# Mutating a minibinder against an IrrE N-terminal-like domain

The target is an IrrE N-terminal-like domain-containing protein from Bacillales.

Target sequence: MKLSYTPTPLETWISHFYKQLGIKTPEELDEHRIARSLGIHLFYKEIPSMAYEFGRFKSITIDKRLPSLVQREHFYHELCHILRHSGRQLMMPAAFRELQEWDARNFTRYAALPLHMLKNYDYKQPEILDILSEQFKVTPELCSDRLLRIKSKLSCNPIRFIS

Starting binder sequence: MLSEKVRRRLAEKRVRFEGVLIVLANPKLLEFYMSDFPSIDDFIEHMAELFEELLTPEEYEELKRELKRRAEETIRKAQ

A model of the two together, with the target as the first chain:
Amino acid sequence: MKLSYTPTPLETWISHFYKQLGIKTPEELDEHRIARSLGIHLFYKEIPSMAYEFGRFKSITIDKRLPSLVQREHFYHELCHILRHSGRQLMMPAAFRELQEWDARNFTRYAALPLHMLKNYDYKQPEILDILSEQFKVTPELCSDRLLRIKSKLSCNPIRFIS
Amino acid sequence: MLSEKVRRRLAEKRVRFEGVLIVLANPKLLEFYMSDFPSIDDFIEHMAELFEELLTPEEYEELKRELKRRAEETIRKAQ
């Protein structure tokens, strides 16, 4: 599978975001480094994961009861709320809150497995999901979901993506 | 003006579509969410992505045109 589709607007945003932070490789995708660069306090507690912002104070709490790979996925999810959703619409209808959660799930896929870091893998090998999971420190299930959505984009616009 | 076929498919994911319409109809929300993107077309592409797997490519382009029309109407009315 060749990854030759036009990046989505969110994928482009994420590539720019990582470039501004000097993050180029999967090894550099480190939640402590990211949080420090953004002035976000990162906590691990036995409570459900959450983002908090009040004034200039920003924090992400990760549920430490979860497996480590799932904790990493929760970091990206809460990071989205800090970066894109923070504190704006607490009194909005359920439909708006669901949109924000859908956006956070989408953000998690793209931020955990950035397109510009996926180009140099052999996607035909049977171990590919385990390799991506180990490299990017997220679950094989998230890796599978990411690849399935990439395959869908290649099928929908093959001519545009080939060029 | 979405076709009947597209409206029927979107009704199956009614909550998501209603969320998008809330953003598009509110000038302050629209301005806020658009500011992450360099153009209205990029913003519309982002919002429409929520539905891409439910639609054919032709229906997807129809959705993007309708979302853009609604966003432009909101901008115009706020001026």

Every structure and change in binding described here is a prediction, not a measurement.

## The hydrophobic patch and its polar rim

The first candidate carries M47V in the binder's fourth helix, where Met47 rests against target Leu99. It ranks far lower than its parent, the starting design, and no reliable bound arrangement emerges. Valine is shorter and branches near the backbone, so it may lack methionine's reach and fit the helix less comfortably.

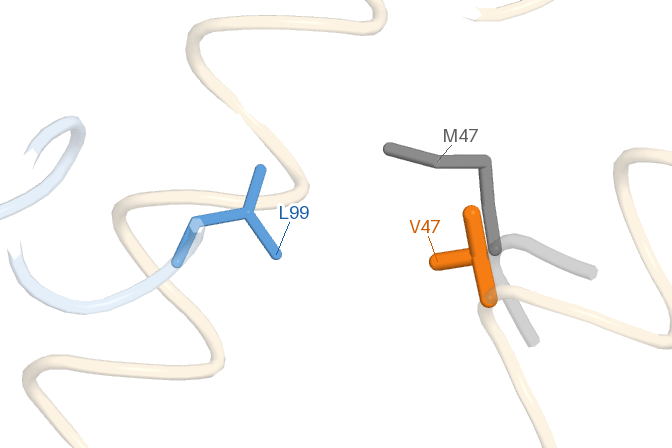
M47V beside target Leu99, with the old side chain gray, the new one orange and target residues blue. Dashes in these pictures mark polar contacts in a single prediction; only those that persist from model to model count as bonds in the text.

The next candidate combines I22V and Y33N. Binder Ile22 touches target Pro93, while binder Tyr33 lies against target Phe96 and hydrogen-bonds to Gln100. The pair ranks far lower, with an uncertain placement on the target. Both mutations remove nonpolar surface, a plausible cost that cannot be assigned to either alone.

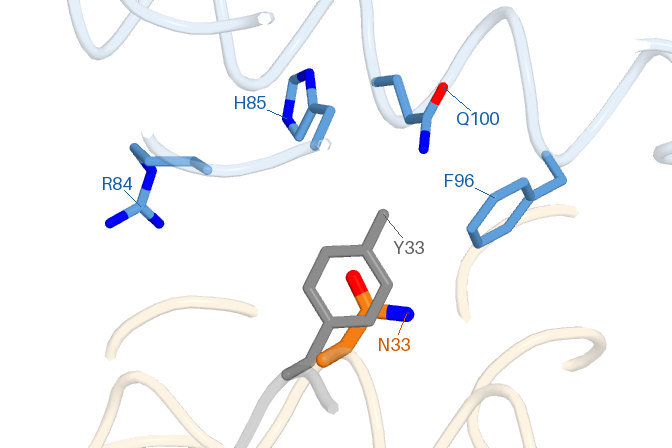
Y33N with target Arg84, His85, Phe96 and Gln100.

L50K replaces a binder leucine that leans on target Trp102. This candidate also falls far below the parent and cannot be docked with confidence. Lysine may bring a charge where it is hard to keep hydrated.

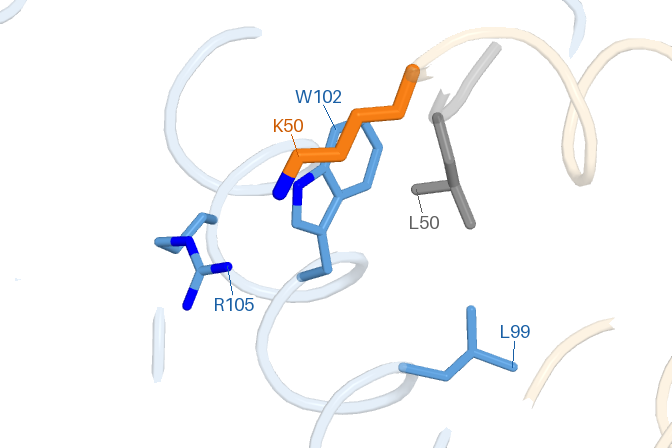
L50K, laid onto the parent's pose, with target Leu99, Trp102 and Arg105.

In the binder's third helix, F32M exchanges a ring that lies along target Arg84 for a flexible nonpolar chain. The candidate ranks lower. Its predicted complex is too uncertain to show why.

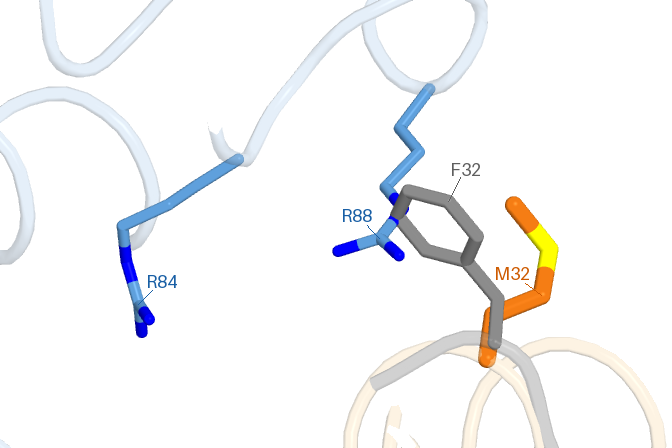
F32M near target Arg84 and Arg88.

H46Y and E49H alter the binder's fourth helix together. His46 touches target Pro9 and Leu10 and hydrogen-bonds to Arg84 and Asp103. Binder Glu49 touches target Thr8 and Tyr110, hydrogen-bonds to Asn106 and Tyr110, and forms a salt bridge with Lys153. The result is a far lower rank and no dependable pose. Enlarging one side chain and removing the other's negative charge probably disturbs this polar network.

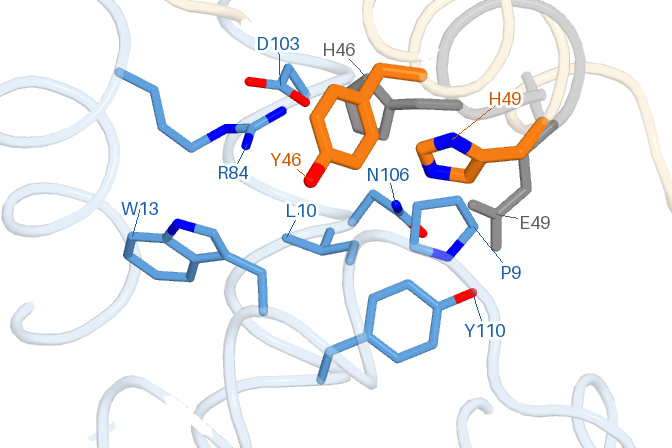
H46Y and E49H among target Leu10, Arg84, Asp103, Asn106 and Tyr110.

Y33R and L50F change the binder residues that meet target Phe96 and Gln100 on one side and Trp102 on the other. Together they rank far lower, again without a trustworthy complex. A charge beside Phe96 or a bulky ring beside Trp102 could be responsible.

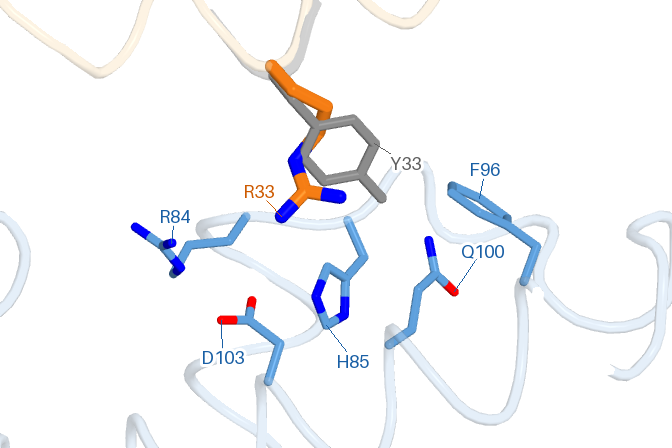
Y33R with target Arg84, Phe96, Gln100 and Asp103.

## Along the binder's second and fourth helices

V15I enlarges a binder residue touching target Ala95 and Glu98, while E52D shortens one that pairs with target Lys153. The candidate ranks about level with the parent, which is retained. Ile15 touches only Glu98, and Asp52 pairs with target Arg149 instead. Each keeps its chemical character, and the target offers the acid an alternative partner, which may explain the tolerance.

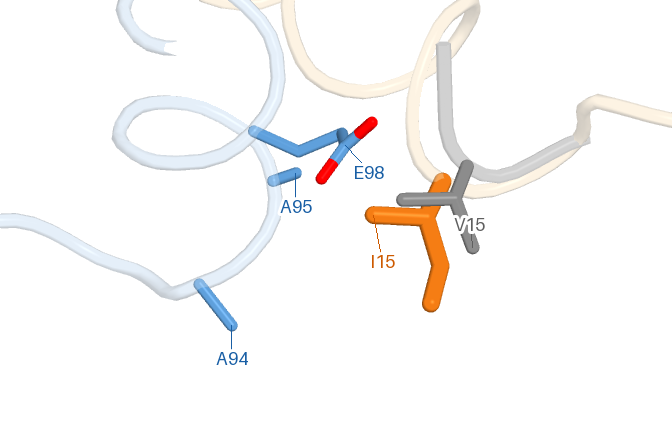
V15I beside target Ala94, Ala95 and Glu98.

R16L and L50P replace two binder residues that both lie against target Trp102. This candidate ranks far higher and becomes the parent. Leu16 spreads across target Glu98, Leu99 and Trp102, Pro50 keeps the tryptophan contact, and binder His46 now reaches that ring too. Compact nonpolar side chains seem to fit here, although proline often strains a helix. Neither mutation is tested alone, so the credit belongs to the pair.

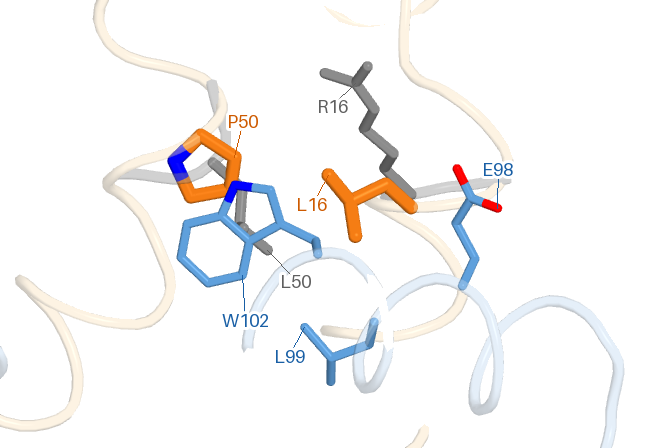
R16L and L50P with target Glu98, Leu99 and Trp102.

D42E lengthens the binder acid that sits against target Pro9. It ranks lower than the new parent. Glu42 still touches Pro9, so the contacts leave the difference unexplained.

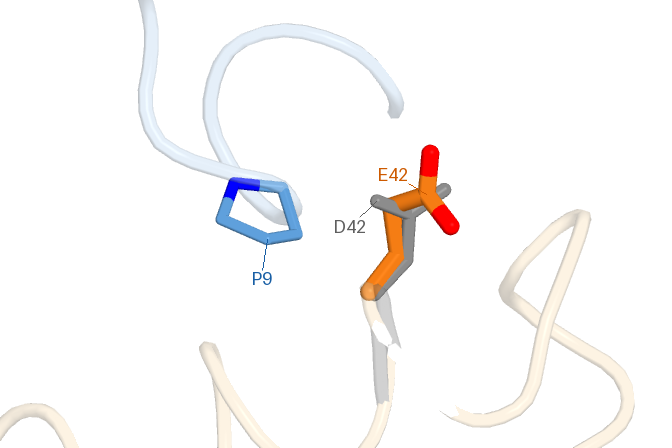
D42E beside target Pro9.

F43V shrinks a neighbouring binder residue that has no consistent contact with the target. The candidate ranks higher, and the mutation is carried forward. Val43 does not engage the target either, but the interface shifts: binder Val20 meets target Leu99, binder Tyr33 leaves Phe96 and Gln100, and binder His46 leaves Trp102. The effect is probably indirect, through the way the binder's helices settle together.

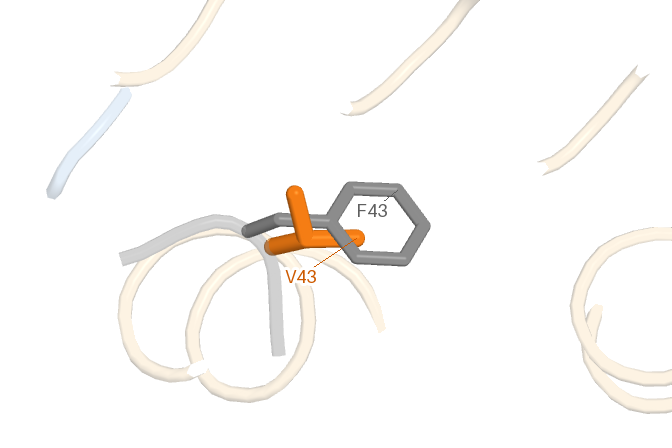
F43V, with no target residue close enough to be drawn.

G19F adds a ring to the binder's second helix, where glycine only grazes target Ala95, Phe96 and Leu99. The rank drops far below the parent's. Phe19 does contact Ala95 and Phe96, binder Ile22 moves from target Pro93 to Phe96, and binder Tyr33 reaches target Met92. However, binder Val15 loses Ala95 and binder Val20 loses Leu99. The ring appears to act as a wedge where glycine allows a close approach.

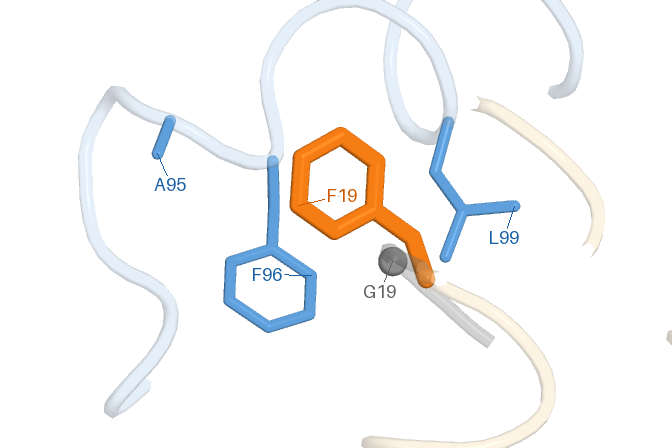
G19F against target Ala95, Phe96 and Leu99.

E18H changes a binder residue that just brushes target Ala95, and the accompanying P50Y changes the proline on Trp102. This combination ranks lower. His18 settles against Ala95, while Tyr50 touches target Leu99, Trp102, Asp103 and Asn106 and hydrogen-bonds to Asp103. Binder Lys13 also reaches Trp102, and binder Glu49 gains a salt bridge to Lys153. Yet Glu49 loses Trp102 and its hydrogen bond to Asn106, and binder Val20 loses Leu99. Tyrosine may crowd its neighbours, though His18 could share the blame.

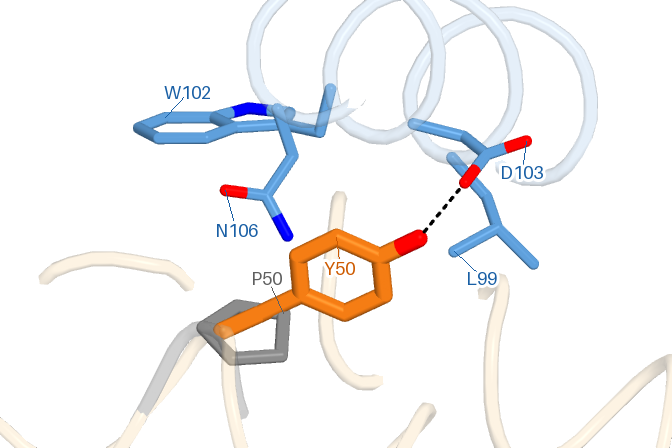
P50Y among target Leu99, Trp102, Asp103 and Asn106.

## Around target Arg84 and Leu99

D36N removes the charge from a binder aspartate that forms a salt bridge with target Arg84. The candidate ranks lower. Asn36 merely skims target Trp13, and elsewhere binder Glu49 pairs with Lys153 while binder Met47 leaves Leu99. Since asparagine is nearly the same size as aspartate, the lost charge pairing is the likely cost.

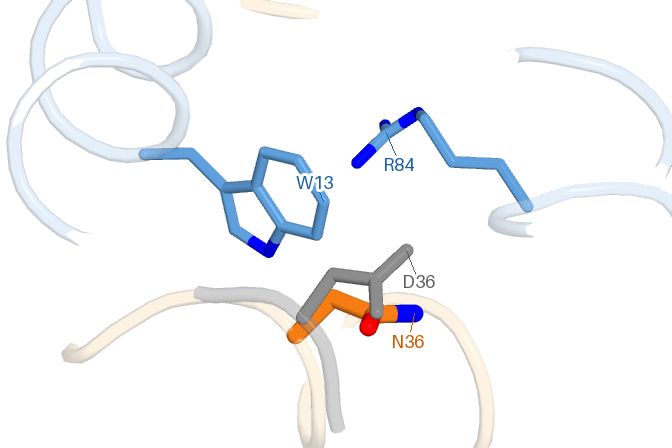
D36N near target Trp13 and Arg84.

F32Q puts a polar amide in place of the binder ring lying along Arg84. It ranks higher and becomes the parent. Gln32 makes no lasting target contact. Binder Glu49 gains the Lys153 salt bridge and binder Met47 leaves Leu99, but D36N produces the same shifts, so they cannot explain the gain alone. This position may simply suit a polar side chain, which would also fit methionine's lower rank in the starting design.

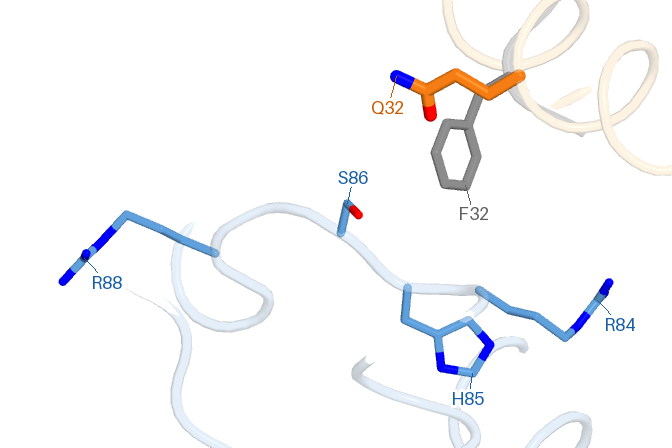
F32Q near target Arg84, His85, Ser86 and Arg88.

V20I adds a carbon to the binder valine resting on target Leu99. The parent ranks above this candidate. Ile20 keeps the contact, but binder Glu49 loses its salt bridge to Lys153. Extra bulk at a snug site may shift the binder enough to affect that distant pair.

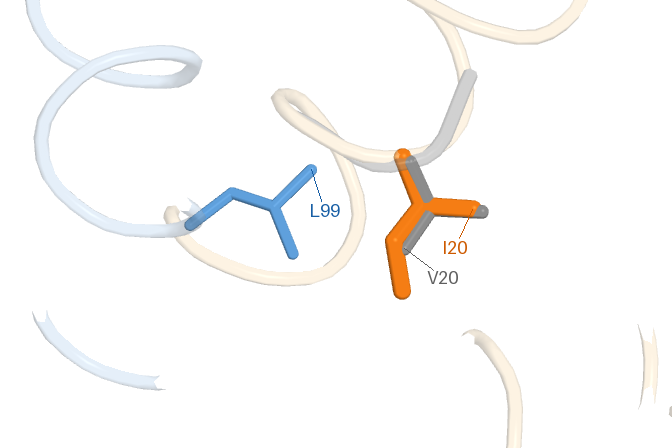
V20I beside target Leu99.

H46Y, this time alone, replaces the binder histidine that touches target Leu10 and hydrogen-bonds to Arg84 and Asp103. It ranks far lower. Tyr46 retains those interactions and also presses against Arg84 and Asp103, while binder Glu49 loses its pairing with Lys153. The larger ring probably fits this polar site poorly, and may account for part of the earlier drop with H46Y and E49H.

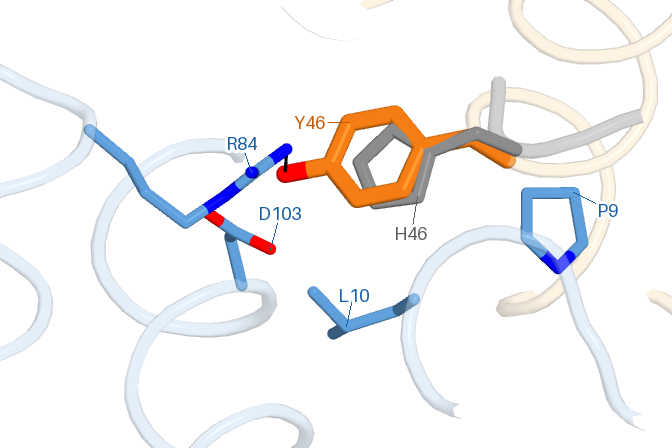
H46Y among target Pro9, Leu10, Arg84 and Asp103.

## The interface as a whole

The best design carries R16L, F32Q, F43V and L50P. It ranks far higher than the starting design, and its interface is predicted with confidence.

Final binder sequence: MLSEKVRRRLAEKRVLFEGVLIVLANPKLLEQYMSDFPSIDDVIEHMAEPFEELLTPEEYEELKRELKRRAEETIRKAQ

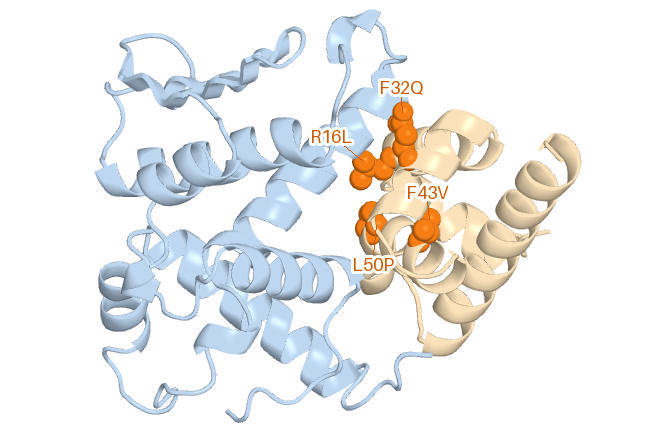
The final complex, with the target pale blue, the binder pale orange and side chains that differ from the start as orange spheres.

The predictions favor modest nonpolar side chains over the target's hydrophobic patch. Binder Leu16 and Pro50 cover target Trp102, binder Leu16 and Val20 meet Leu99, and binder Val23 and Leu29 meet Phe96. Binder Val15 and Ile22 extend the contact to Ala95 and Pro93, and Gly19 leaves room for a close approach.

Around that patch, they favor matched polar groups: binder Asp36 against target Arg84, binder His46 between Arg84 and Asp103, and binder Glu49 against Asn106, Tyr110 and Lys153. Binder position 52 appears to accept either acid. Binder Phe37, Asp42 and Glu45 surround target Pro9, with aspartate preferred to glutamate at 42. Without steady target contact, glutamine at binder position 32 and valine at 43 both outrank phenylalanine. Binder Lys64 remains near the like-charged target Arg160, an untested possible weakness.

The predictions disfavor added bulk at binder positions 19, 20 and 46, lysine at 50, loss of the charge at 36 and, in the starting design, valine at 47. A larger side chain that gains contacts of its own can still lower predicted binding when its neighbours lose theirs.